# Mutational analysis of a minibinder against peptidyl-tRNA hydrolase

The target was peptidyl-tRNA hydrolase from Nematocera.

Target sequence: MVLVVRSDLGLRKGKIASQCAHAAVMCYMRSASVNQAKLNSWLVQGQPKIVVKVENLEEMVEIAKKANEKRVVAEIVRDAGRTQISSGTETVLGLGPDSSDVIDSLAGHLKLL

Starting binder sequence: GKVIIDVYLQDDDINIVGIKVEKIEDGVVVETVEADSITEEQLEKILDRFVDDDDEIVIDIVQ

Predicted structure:
Amino acid sequence: MVLVVRSDLGLRKGKIASQCAHAAVMCYMRSASVNQAKLNSWLVQGQPKIVVKVENLEEMVEIAKKANEKRVVAEIVRDAGRTQISSGTETVLGLGPDSSDVIDSLAGHLKLL
Amino acid sequence: GKVIIDVYLQDDDINIVGIKVEKIEDGVVVETVEADSITEEQLEKILDRFVDDDDEIVIDIVQ
């Protein structure tokens, strides 16, 4: 599982952590619906997660489109607007869980957060 | 250090039924916060207090 954070929003660490937790739950729930075998493998491996960054929404959306074309679980977290930023702002893109090769094809070029 | 966030889900439900946040220093748990129901804003405030710039953040989903 890879969690893609928008670095252009200047989010505090607590906001990043909570939005990443939401993204992980959304990916978990979607994977339980569409690919239980990959989800179970990821759970047994200790739920490995990598946090990376993009500089803007356009990069995040492009990665999400490519993920959908490859049938990789992609979940965008939108902030409720109660803290730091406006309601409905896309904050984190969750990818997977999926094979490392497929995830790397989507996000392997992104810098670690 | 390390901050571990355990997210507790109810079976087949989308809803978060609990959160546990542990701060670990030198392999030892030095602070723990647990809540059975928490808003996103409350979680953010707890994490803003717990997480230092050099901490590793680990998110675990517990069924």

All structures and binding effects were computed rather than measured, and may be mistaken.

## 1. E40→F

In the starting binder, the first baseline, helix residue E40 hydrogen-bonded to target Q19 and touched H22, close to the negative charge of D79. Phenylalanine greatly improved predicted binding, and this mutant became the baseline. The ring lay against target A21, H22 and V25, so the gain probably came from covering a largely nonpolar patch, perhaps aided by less charge repulsion.

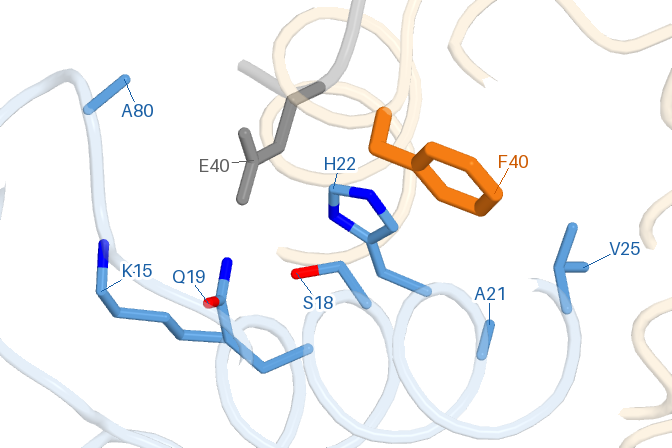
E40→F near target Q19, A21, H22 and V25, with the old side chain gray, the new one orange and target residues blue. Only one of the repeated predictions is pictured each time, with dashes for its possible hydrogen bonds; a bond that most other predictions lack is treated as absent in the text.

## 2. I14→P

Binder loop residue I14 rested against target M26 and M29. Proline was predicted to stabilize the complex and was carried forward. It touched the same methionines, while binder L9 reached target M29 and binder N15 hydrogen-bonded to target H22. Proline restricts the backbone and may have held the loop in a favorable shape.

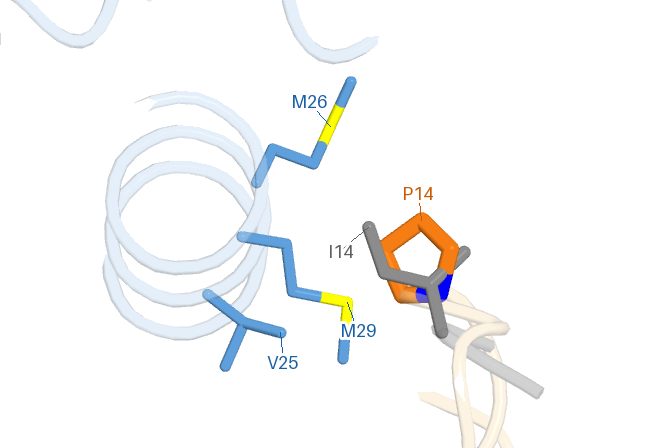
I14→P beside target V25, M26 and M29.

## 3. F40→Q

Glutamine replaced the binder ring that covered target A21, H22 and V25. The mutant was predicted to bind much more weakly, so F40 stayed. Q40 hydrogen-bonded to target H22 but left A21 and V25, suggesting that a polar bond could not make up for lost nonpolar contact.

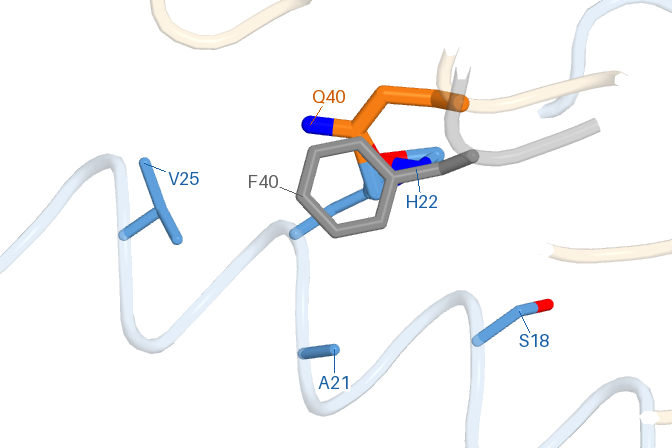
F40→Q with target A21, H22 and V25.

## 4. D60→N

D60, in the binder's fourth strand, only grazed target Q47. Predicted binding was essentially unchanged with asparagine, which was not adopted. N60 was just as peripheral, which may explain why the charge mattered little.

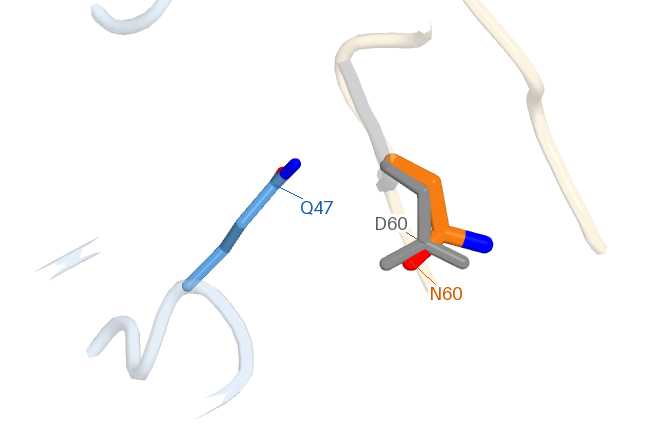
D60→N next to target Q47.

## 5. I57→F

On the same strand, I57 contacted target K13 and A17. Phenylalanine was expected neither to help nor to hurt appreciably, and the baseline stood. The ring additionally reached target I16, C20 and V51, but the binder's loop lost contacts with target H22 and M26, possibly offsetting the gain.

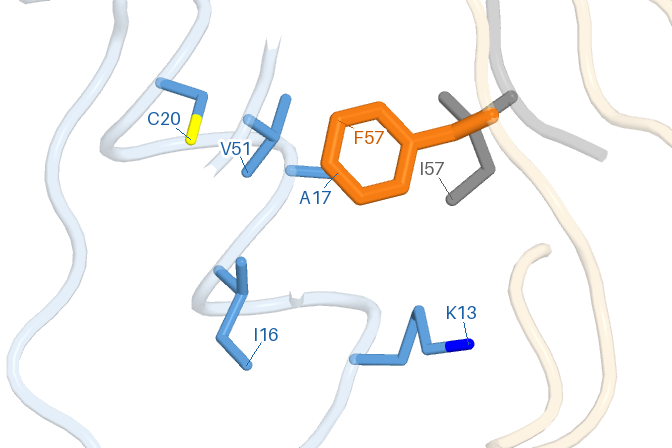
I57→F among target K13, I16, A17, C20 and V51.

## 6. D53→E

Binder loop residue D53 hydrogen-bonded through its backbone to target K13. Lengthening it to glutamate left predicted binding about the same, and the mutant was set aside. E53 added a hydrogen bond to the backbone of target K13, perhaps worth little in competition with water.

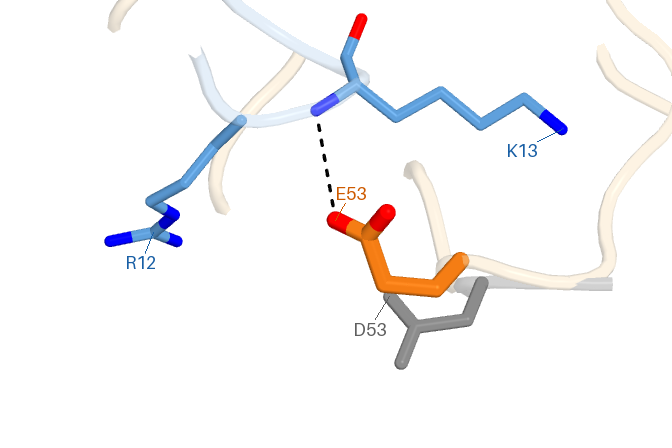
D53→E beside target R12 and K13.

## 7. D48→L/F50→M/D53→E/I57→F

In the binder's helix, D48 formed a salt bridge with target R12, while F50 had no consistent partner on the target. Binder D53 and I57 both met target K13, and I57 also touched A17. Together, the four mutations improved predicted binding, and all entered the baseline.

L48 settled against target G14, K15 and T83, and E53 took over the salt bridge to R12. F57 spanned target K13, I16, A17 and C20, while M50 stayed off the interface. Binder E44 also gained hydrogen bonds to target S18 and Q19. Because D53→E and I57→F had each been neutral alone, the benefit presumably arose from the other mutations or from the combination, but no single one could be credited.

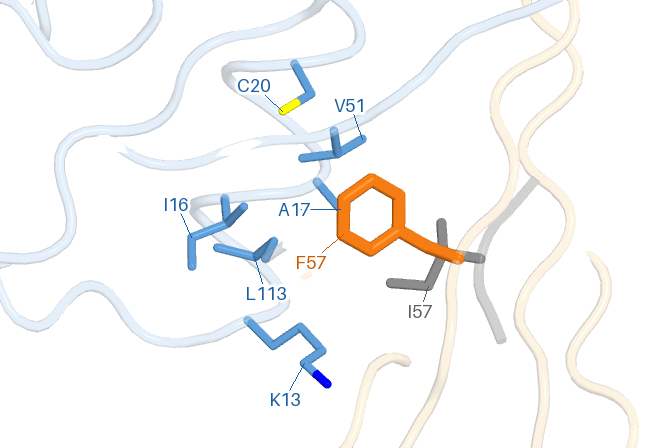
I57→F in the combined mutant, with target K13, I16, A17 and C20.

## 8. F40→L/L47→H/V51→W/D55→Y

On the binder's helix, F40 touched target H22 and V25, and L47 covered target G14, A17 and S18. In the following loop, binder V51 met target K13 and G14, and the D55 backbone bonded to K13. The mutations were predicted to destabilize the complex severely and were dropped. L40 and Y55 kept their predecessors' contacts, but H47 left target G14 and A17, and W51 made no lasting contact. Poorer packing around target G14 was a plausible cause.

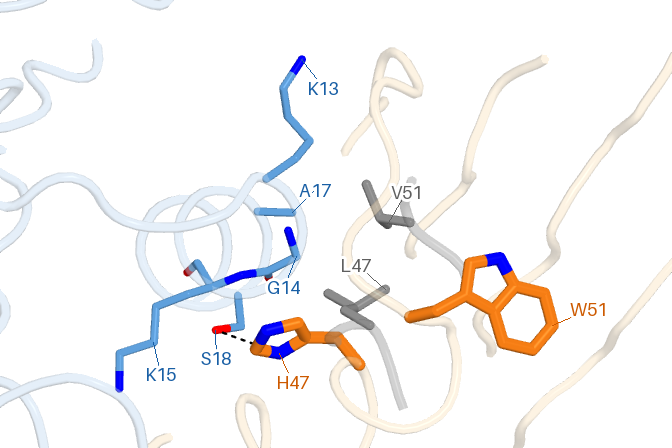
L47→H/V51→W near target K13, G14, K15, A17 and S18.

## 9. I61→L

Binder strand residue I61 lay against target A24, V25 and Y28, with a backbone hydrogen bond to Q47. With leucine, predicted binding was effectively unchanged, and I61 was retained. L61 kept the bond and traded target V25 for W42, suggesting room for either aliphatic shape.

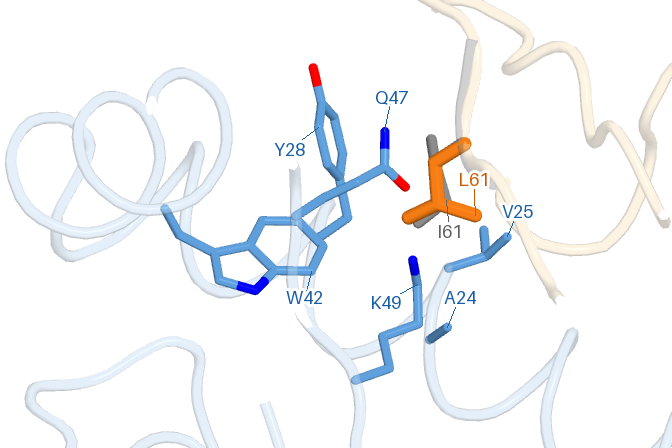
I61→L among target A24, V25, Y28 and W42.

## 10. L47→V/L48→E/F57→I/I61→F

Binder L47, L48 and F57 lined the target helix between K13 and C20, while binder I61 met target A24, V25 and Y28. Predicted binding fell sharply with these four mutations, and none was kept. Although F61 reached target W42, V47 retained only G14, E48 lost T83, and I57 lost I16 and C20. Extra bulk at one end of the interface apparently could not replace thinner packing at the other.

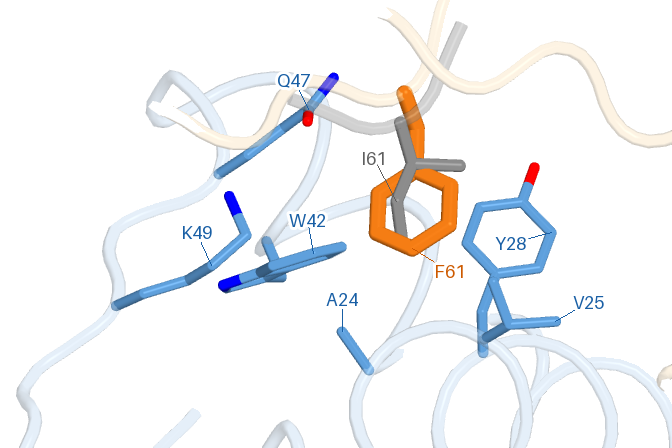
I61→F with target A24, V25, Y28, W42 and Q47.

## 11. Q63→N

The binder's terminal Q63 hydrogen-bonded to target Y28. The asparagine mutant was predicted to bind about as tightly and was not taken further. Its shorter side chain merely brushed Y28, so the lost bond probably contributed little.

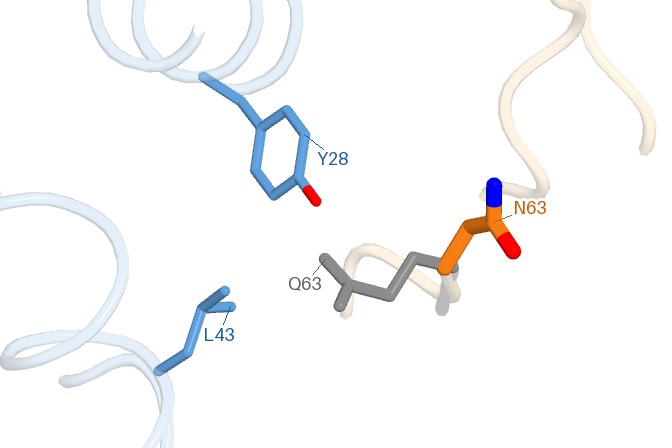
Q63→N near target Y28 and L43.

## 12. E44→D/L48→T/D60→S/I61→N

Binder helix residue E44 formed a salt bridge with target K15 and hydrogen bonds with S18, Q19 and T83. Binder L48 touched target G14, K15 and T83, binder D60 was peripheral, and I61 covered target A24, V25 and Y28. This combination was expected to hurt binding and was discarded. D44 preserved most of the polar bonds and S60 remained peripheral, but T48 and N61 gave up most of the nonpolar contact, a likelier source of the loss.

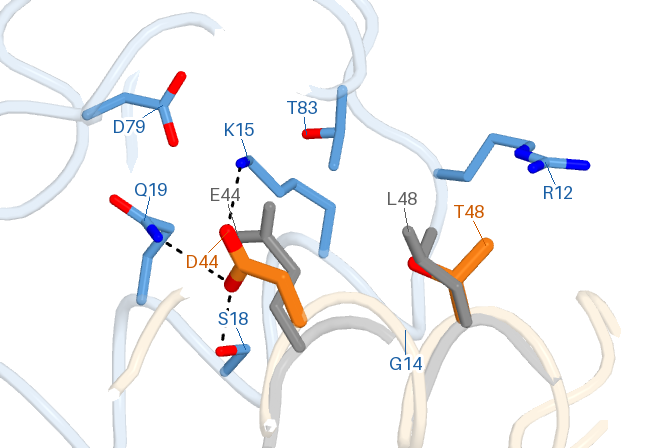
E44→D/L48→T beside target G14, K15, S18, Q19 and T83.

## 13. L9→F/D54→W/D55→Y/F57→T

Binder loop residue L9 touched target V25 and Y28. Binder D54 skimmed target K13, the D55 backbone bonded to it, and F57 covered K13, I16, A17 and C20. The mutant was predicted to bind far more weakly, leaving the baseline in place. F9 added target M29, and W54 and Y55 gained nothing, while T57 held only A17. Since isoleucine had been tolerated at 57, threonine may have been too small or polar, though the bulky loop substitutions could also have contributed.

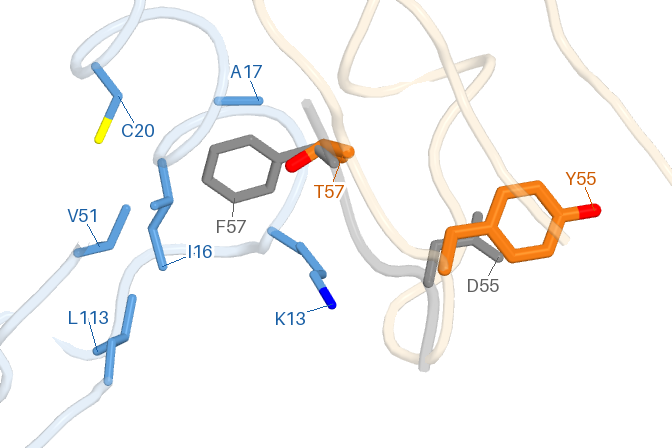
F57→T/D55→Y with target K13, I16, A17 and C20.

## 14. D12→L/E41→D/V51→Y/D52→Y

Binder E41 formed a salt bridge from the helix to target R82, and binder V51 touched target K13 and G14. Loop residues D12 and D52 made little or no contact. Predicted binding was greatly reduced, and the mutations were rejected. D41 lost the salt bridge, Y51 extended to target A17, and L12 and Y52 found no regular partner. Binder E53 also lost its bond to the target K13 backbone, so a shortened acid and a crowded loop were both possible causes.

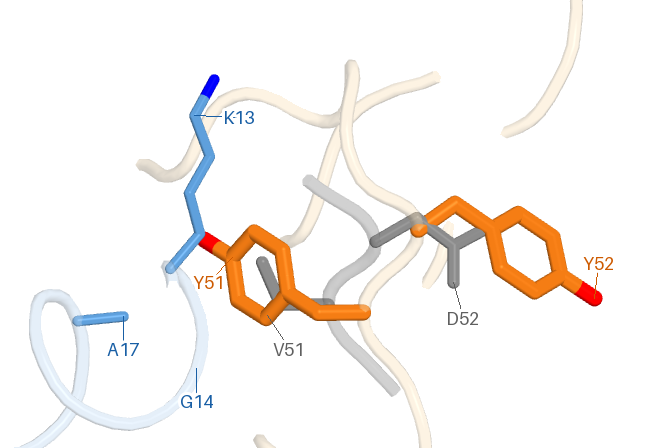
V51→Y/D52→Y near target K13, G14 and A17.

## 15. L47→H

Binder L47, which lay over target G14, A17 and S18, was changed alone to histidine. This was predicted to destabilize the complex strongly, so leucine remained. H47 touched only target K15, and binder E44 lost its hydrogen bond to S18. The small glycine and alanine probably offered a close-fitting surface that suited leucine better than a polar ring. This mutation might by itself have explained the outcome of mutant 8.

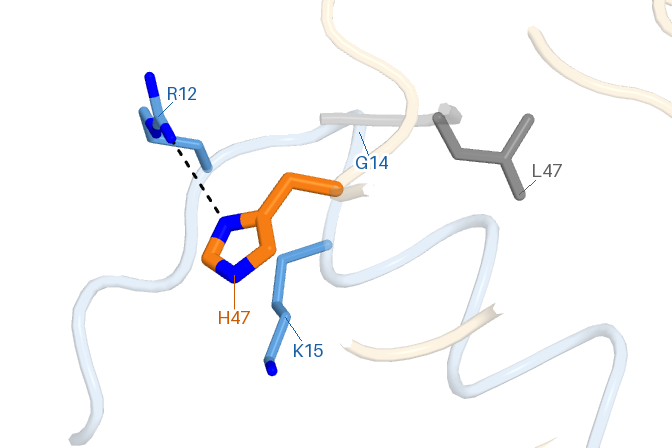
L47→H near target R12, G14 and K15, with the old binder superimposed on the new pose.

## 16. F40→I/E44→H/L48→D/I59→E

Along the binder's helix, F40 met target H22 and V25, E44 paired with target K15, and L48 touched G14, K15 and T83. Binder strand residue I59 contacted target C20, A21 and K49, with a backbone hydrogen bond to K49. The mutations were expected to hurt binding severely and were not kept. The binder could not be placed reliably on the target, so no new contacts could explain the result.

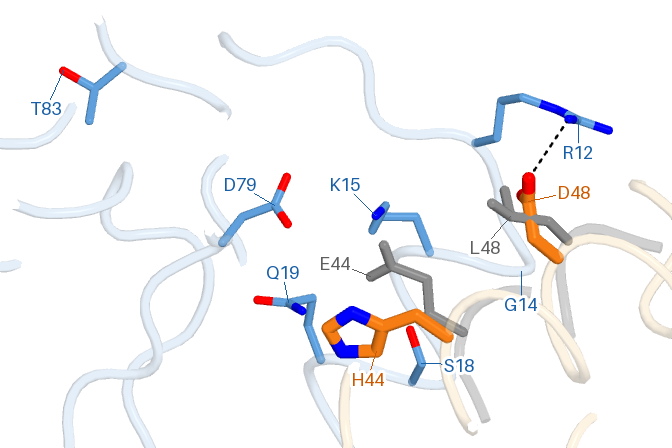
E44→H/L48→D with target R12, K15, S18, Q19 and T83.

## 17. L48→Y/V51→D/F57→M/D60→N

Binder L48 and V51 flanked target G14, F57 reached target I16 and C20, and binder D60 sat at the margin. Predicted binding was reduced in this mutant, and the baseline held. Y48 touched only target R12, D51 and N60 made scant contact, and M57 lost I16 and C20. Binder E44 also lost its bonds to target S18 and Q19, consistent with a looser fit along that helix.

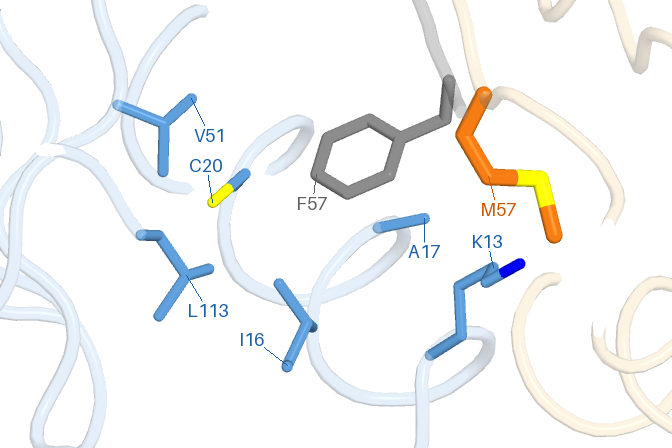
F57→M among target K13, I16, A17 and C20.

## The final design and what the target favors

Mutant 7 was the best design overall. It carried I14→P/E40→F/D48→L/F50→M/D53→E/I57→F and was predicted to bind much more tightly than the starting binder, with a confidently modelled interface.

Final sequence: GKVIIDVYLQDDDPNIVGIKVEKIEDGVVVETVEADSITFEQLEKILLRMVDEDDEFVIDIVQ

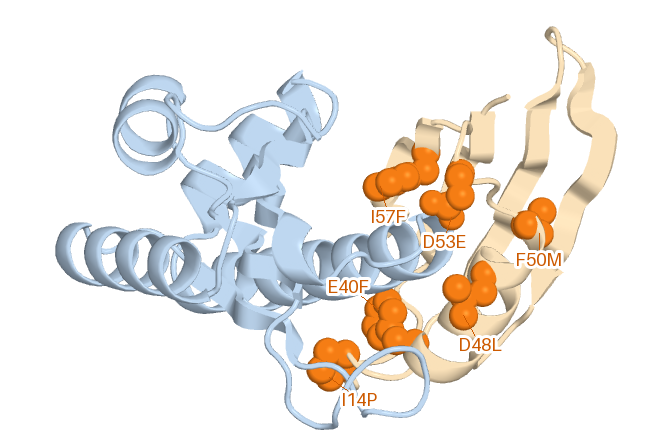
The final complex, with the target pale blue, the binder pale orange and side chains that differ from the start as orange spheres.

The predictions favored a binder that covered the target's helical face from K13 to M29 with nonpolar side chains. The clearest single-mutation evidence supported phenylalanine at binder position 40, against target H22 and V25, and leucine at 47, over target G14 and A17. Proline at 14 brought a smaller benefit. The binder's strand supplied hydrophobic residues at 57, 59 and 61, with phenylalanine or isoleucine tolerated at 57 and isoleucine or leucine at 61. Support for binder L48, V51 and I59 came only from contacts and combined mutants.

Around this core, binder E41, E44 and E53 paired with target R82, K15 and R12, respectively, although the value of these salt bridges was never isolated. Conservative changes at binder 60 and 63 mattered little. The predictions argued most firmly against polar side chains at 40 and 47, and more tentatively against small polar or charged residues at 48, 57, 59 and 61 and bulky aromatics in the binder's 51–55 loop.